# Point mutations in a minibinder against a DUF4145 protein

The starting design was a 65-residue minibinder with two helices, and it had no confidently predicted position on its target, a DUF4145 domain-containing protein from Fervidicola ferrireducens.

Target sequence: MITYEDSNIRTYLKIVELCCQNNLIQQGLTILEESLITYILEKMNLNITEIAYREIPSKISYKLKKGEEISEDEVRFINALGKDIFLLLYDIAGIRNDINHCGFRKSASSCTSLKENLNYFLQKARNIIESID

Starting binder: MEREKEIAKKKGKLPEYIGKAAKLLEKLAGIPENSPEYEEILLEAVKAMRKIAELAEEIEELEKQ

Folding the sequences together gives this model.
């Protein structure tokens, strides 16, 4: 059985790039978000298949954006990986929610800019991961 | 040529492979907390993503020729 390793994150970012090139933007956002969560857990030496652990990165991202108190266990993640990867996760989730509501928003025409957002998130993820390695 | 047609054929399959992996990952949002199915679906999604990577590698090798 093949384990999920650091080399796998670079492969998954390449897949996100293919999503962008093929205009599969929702799929690319989903793959990017889940791949970043898996990467975070691997760096913290946690079981990537445990649902309780997979919820931690999103909780940290929300608390950072809202200025809520970060628990001592959650501070360990920030000390090891920095804030940027969690802030990126928050932004990805926000755009994914915008896709789900695109039909009724005043900025319905902005759906064409979602490809640019995915590409921006992809490049930001690559830079963040390079700085952590 | 025949190589160019094979490349186009494989590239045409990318959306299907990508869609399968993304659908599996989207299922995780609907699974109750502490469900034993969560691990199974996540590992299946990882396997599906590997198939995308294999297809992409095949395309790259054909393009090098």
């Amino acid at each position: 059985m093949i384990t999920y390793e650091d080399s796998n994150i670079r492969t998954y970012l390449k897949i996100v790039e293919l999503c962008c090139q093929n205009n599969l933007i929702q799929q690319g956002l989903t793959i990017l978000e889940e791949s970043l969560i898996t990467y975070i857990l691997e760096k913290m030496n946690l079981n990537i298949t445990e649902i309780a652990y997979r919820e931690i990165p999103s909780k940290i991202s929300y608390k950072l954006k809202k200025g809520e108190e970060i628990s001592e266990d959650e501070v360990r993640f920030i000390n090891a990986l920095g804030k940027d990867i969690f802030l990126l996760l928050y932004d990805i989730a926000g755009i994914r929610n915008d896709i789900n509501h695109c039909g009724f928003r005043k900025s319905a025409s902005s759906c064409t800019s979602l490809k640019e957002n995915l590409n921006y998130f992809l490049q930001k993820a690559r830079n963040i991961i390079e700085s952590i390695d | 040529m025949e190589r160019e047609k094979e490349i186009a054929k494989k590239k045409g399959k990318l959306p299907e492979y990508i869609g399968k992996a993304a659908k599996l990952l989207e299922k995780l949002a609907g699974i109750p907390e502490n469900s034993p199915e969560y691990e199974e679906i996540l590992l299946e999604a990882v396997k599906a993503m590997r198939k995308i990577a294999e297809l992409a590698e095949e395309i790259e090798e054909l393009e090098k020729q």

All structures and outcomes here came from computation, not from experiment. Each design carried one new mutation and was compared with the reference, the best design up to that point.

## Design 1: P15W

Tryptophan replaced Pro15 in the binder's first helix, where no contacts could yet be assigned. The design ranked worse. Its placement remained uncertain, leaving no structural explanation.

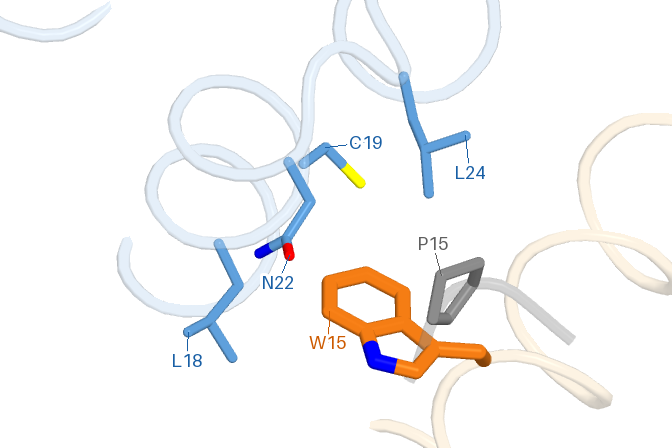
P15W near target Leu18, Cys19, Asn22 and Leu24, with the old side chain gray, the new one orange and target residues blue. In every panel, a dashed line is a polar contact in that particular model; the text counts only contacts that most of the models share.

## Design 2: Y38I

Binder Tyr38, in the second helix and also without known partners, became a branched isoleucine. Computed binding went down. The binder still had no reliable position.

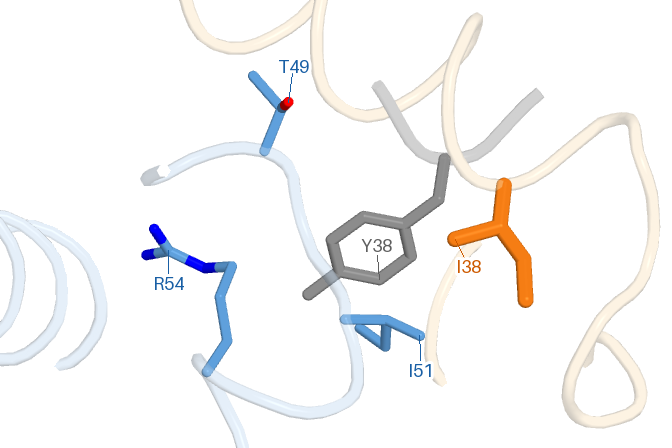
Y38I with target Thr49, Ile51 and Arg54.

## Design 3: Y38W

The same tyrosine was exchanged for the larger tryptophan. The ranking hardly moved, and the mutation was not kept. The docking stayed unresolved.

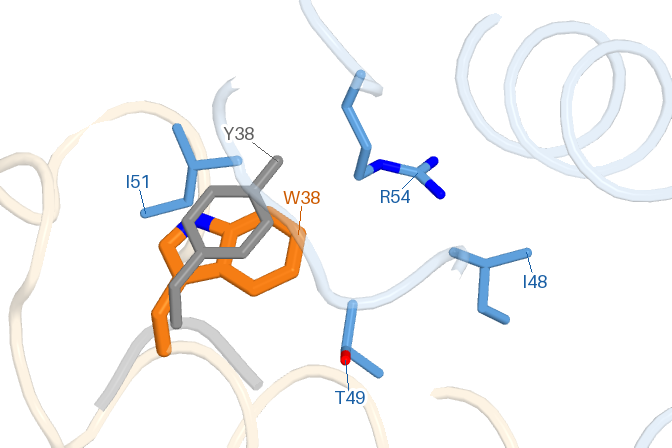
Y38W beside target Ile48, Thr49, Ile51 and Arg54.

## Design 4: Y38L

Leucine was next at binder position 38. It was predicted to impair binding, again without a trustworthy pose. Both aliphatic replacements had lost ground while tryptophan had not, hinting at a preference for an aromatic ring.

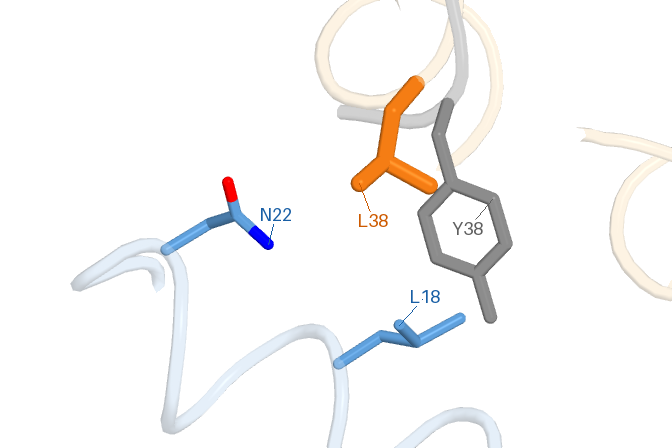
Y38L with target Leu18 and Asn22, the old binder overlaid on the new pose.

## Design 5: E60P

Proline replaced binder Glu60, late in the second helix and with no established contacts. This design ranked worse. No dependable pose emerged, but proline lacks the backbone NH that a helix needs and may have disturbed the fold.

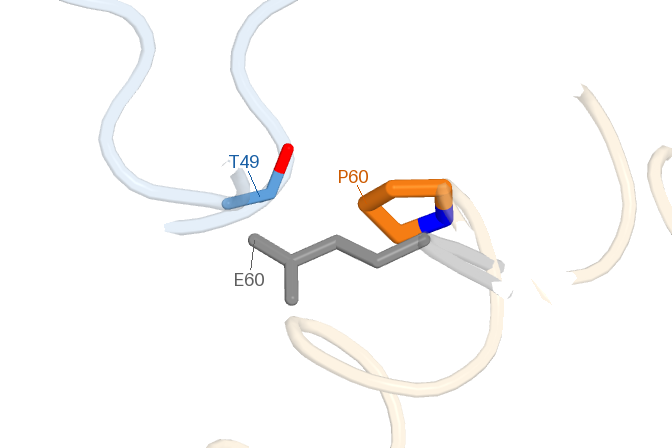
E60P with target Thr49, the old binder overlaid on the new pose.

## Design 6: G19N

Gly19, in the binder's first helix, had neither a side chain nor an assigned partner, and became asparagine. Computed binding went up sharply, making this the new reference. The binder now adopted a confident pose in which Asn19 hydrogen-bonded to target Gln27. Amides can both donate and accept hydrogen bonds, and this pairing probably helped fix the binder in place.

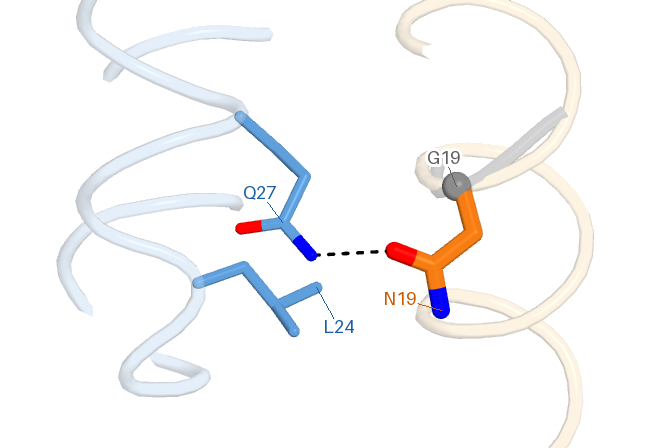
G19N next to target Leu24 and Gln27.

## Design 7: I18L

Binder Ile18, which nestled against target Leu18, Cys19, Leu24 and Gln27, was changed to its isomer leucine. The modelled interface deteriorated severely. The pose was no longer reliable. Since the two residues match in size and are both hydrophobic, this patch probably depended on where the side chain branched.

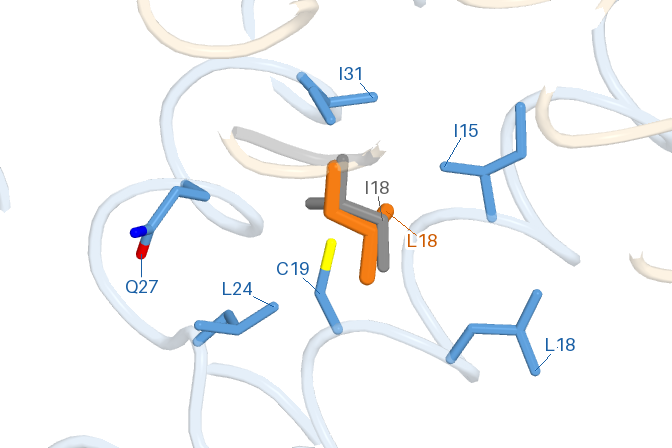
I18L, overlaid on the earlier design's pose, among target Ile15, Leu18, Cys19, Leu24, Gln27 and Ile31.

## Design 8: E60L

In the reference, binder Glu60 formed a salt bridge with target Lys14. With leucine in its place, the design ranked far worse. Its position on the target became uncertain. Leucine suits a helix but carries no charge, so the missing ion pair was the likely cause.

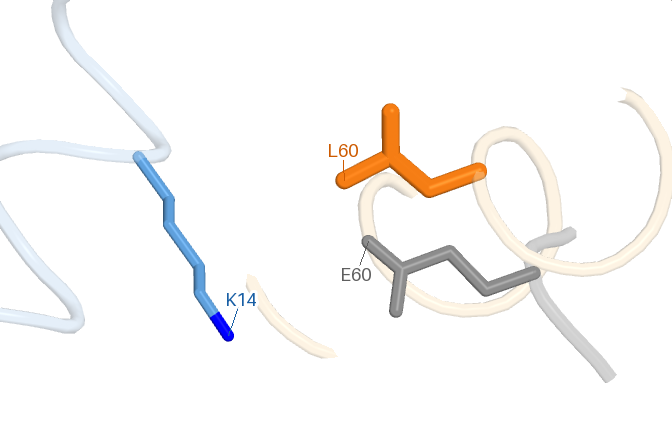
E60L with target Lys14.

## Design 9: M49R

Arginine replaced Met49, which reached from the binder's second helix to target Tyr12 and Ile15. The mutation was predicted to impair binding greatly. No confident placement survived, plausibly because a charged group is costly to bury against nonpolar side chains.

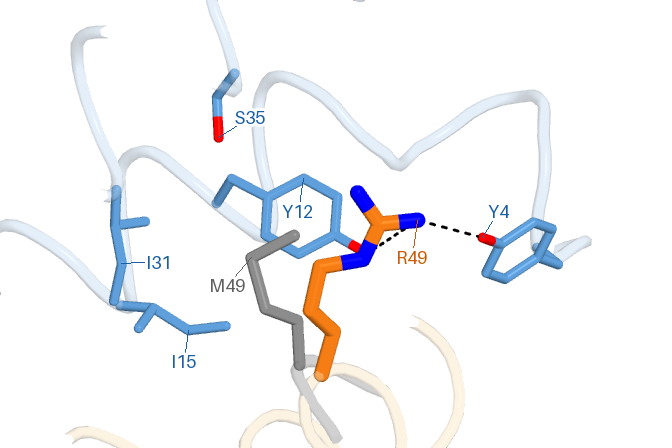
M49R among target Tyr4, Tyr12, Ile15, Ile31 and Ser35.

## Design 10: E60D

Binder Glu60, the partner of target Lys14, was shortened to aspartate, which has the same charge. Computed binding fell steeply. Asp60 made no consistent contact with the target. Together with E60L, this suggested that the salt bridge needed both the charge and the reach of glutamate.

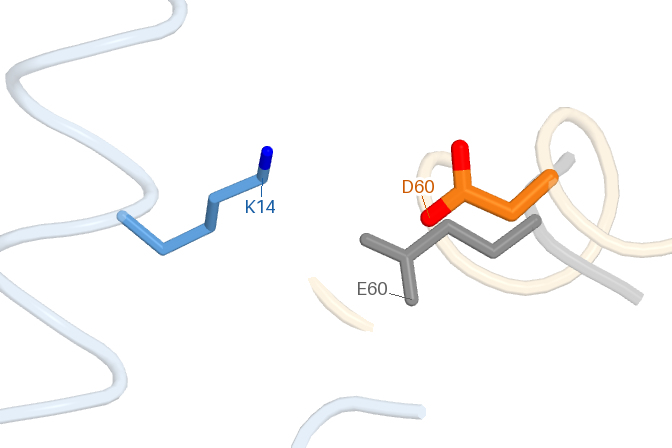
E60D with target Lys14.

## Design 11: L25Y

Leu25, in the binder's first helix, rested on target Thr30, Ile31 and Glu34 and was mutated to tyrosine. The modelled interface improved greatly, and this design, which retained G19N, became the reference. Tyr25 lay against Ile31 and Glu34 but no longer Thr30, while binder Ala22 and Met49 both gained contact with Ile31. The broad ring may have let the two helices close more snugly around that exposed hydrophobic residue.

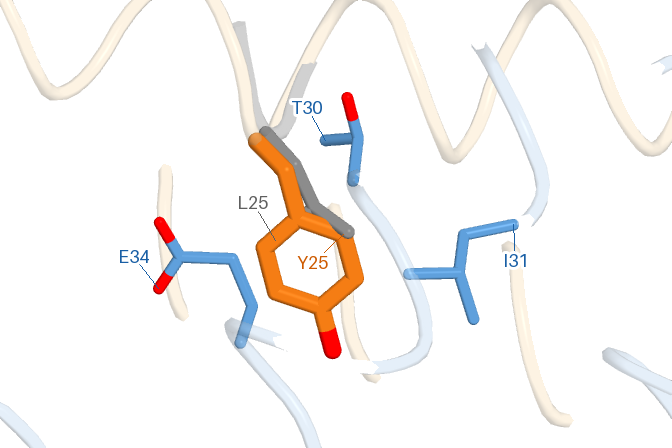
L25Y against target Thr30, Ile31 and Glu34.

## Design 12: E26A

Binder Glu26, which only grazed target Gln26 and Thr30, was trimmed to alanine. Predicted binding was essentially unchanged, so the reference stood. Ala26 just brushed Thr30. The glutamate had apparently contributed little at this edge of the interface.

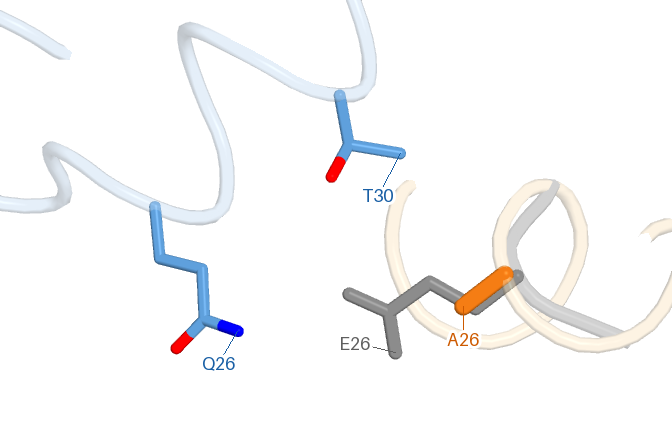
E26A near target Gln26 and Thr30.

## Design 13: L28Y

Leu28, in the binder's first helix, had only a glancing contact with target Glu34 and was enlarged to tyrosine. The result ranked worse. Tyr28 reached target Ile51, and binder Val46 picked up target Tyr4. However, binder Tyr38 lost target Arg54, and binder Leu42 lost target Ile48. The ring seemed to have shifted the second helix, trading established contacts for less useful ones.

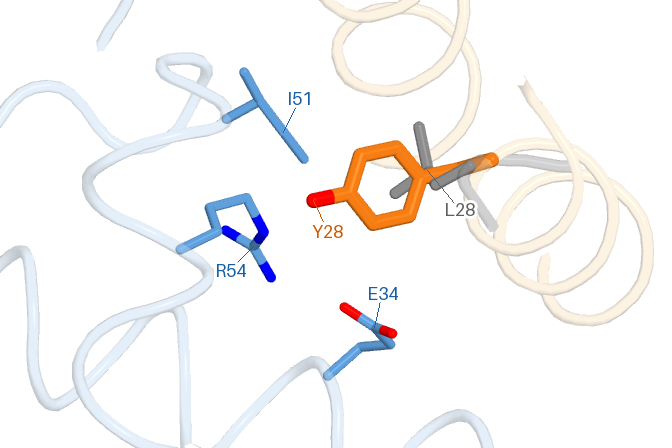
L28Y with target Glu34, Ile51 and Arg54.

## Design 14: E26L

Binder Glu26, in light contact with target Gln26 and Thr30, was changed to leucine. Computed binding went down. Leu26 settled onto Thr30, but binder Ala22 came away from target Ile31. As alanine had been tolerated, the problem was probably the branched bulk of leucine rather than the lost charge.

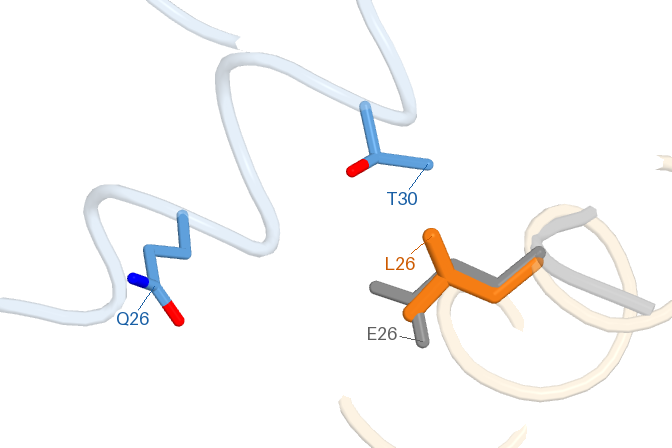
E26L near target Gln26 and Thr30.

## Design 15: Y25Q

Glutamine replaced binder Tyr25, which covered target Ile31 and Glu34. The design ranked far worse. Its docking could no longer be trusted. Both leucine and tyrosine had supported a defined pose, suggesting that Ile31 needed a nonpolar surface that a flexible amide could not supply.

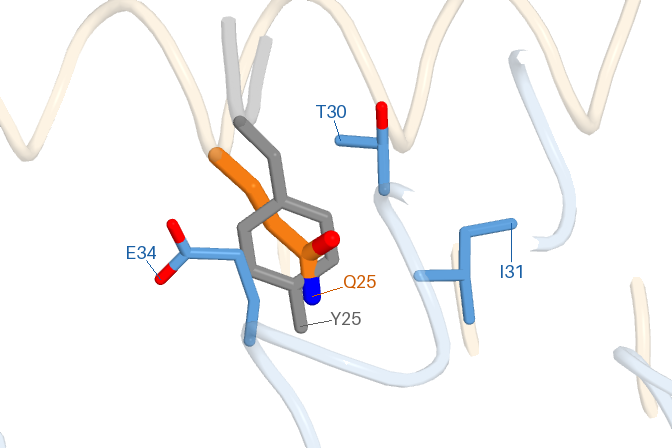
Y25Q with target Thr30, Ile31 and Glu34.

## Design 16: N19Y

Binder Asn19, hydrogen-bonded to target Gln27, became tyrosine. A large drop in computed binding followed. Tyr19 leaned on Gln27 without forming the hydrogen bond. With glycine and tyrosine both well behind asparagine, the site appeared to favor a compact polar partner over simple filling.

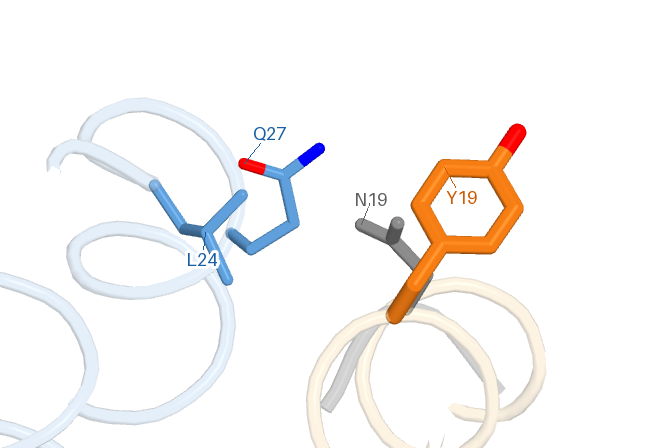
N19Y next to target Leu24 and Gln27.

## Design 17: L42F

Leu42, in the binder's second helix, sat against target Ile48, Thr49 and Arg54 and was replaced by phenylalanine. The two designs ranked about equally, and the reference was retained. Phe42 kept the same partners, so the site seemed to accept either hydrophobic shape. A new hydrogen bond from binder Glu26 to target Thr30 brought no evident net gain.

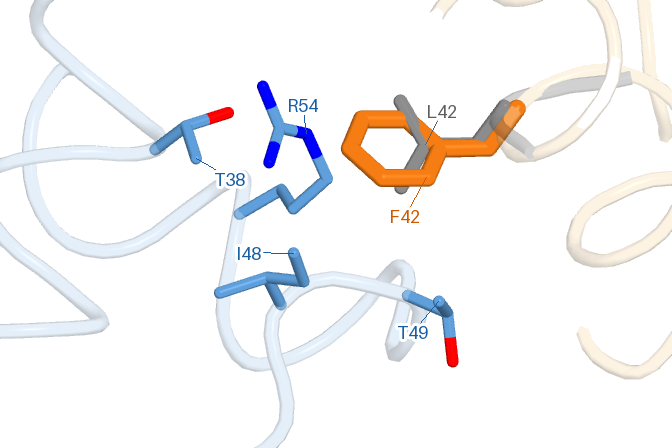
L42F among target Thr38, Ile48, Thr49 and Arg54.

## The final design

Design 11, carrying G19N and L25Y, was the best overall. It ranked far better than the start and had a confidently predicted interface.

Final binder: MEREKEIAKKKGKLPEYINKAAKLYEKLAGIPENSPEYEEILLEAVKAMRKIAELAEEIEELEKQ

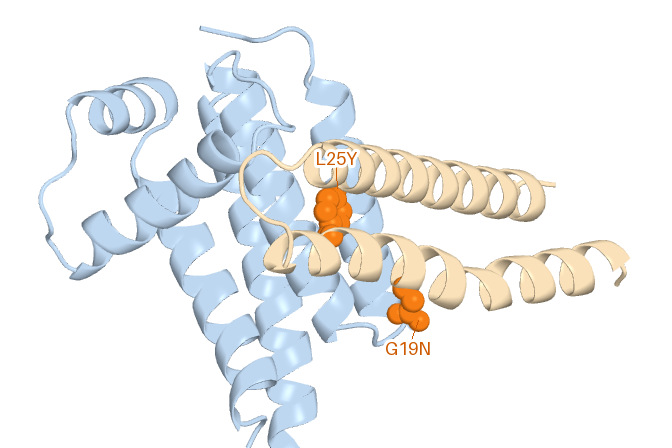
The final complex, with the target pale blue, the binder pale orange and the side chains changed from the start as orange spheres.

## What this target wants from a binder

Along the binder's first helix, the predictions favored isoleucine at 18 for the patch around target Leu18 and Leu24, asparagine at 19 to hydrogen-bond with target Gln27, and tyrosine at 25 over target Ile31 and Glu34. Binder Leu14, Pro15 and Ala22 supplied the surrounding packing.

Along the second helix, they favored nonpolar Met49 against target Tyr12, Ile15 and Ile31, and a full-length glutamate at 60 to reach target Lys14. Leucine or phenylalanine served at 42, against target Ile48, Thr49 and Arg54. Binder Tyr38 packed nearby, although the case for an aromatic there rested only on designs with uncertain poses.

The predictions argued against reshaping binder Ile18, putting glutamine at 25 or arginine at 49, and shortening or neutralizing Glu60. They also disfavored tyrosine at binder positions 19 and 28 and leucine at 26, where the new packing came at the expense of existing interactions.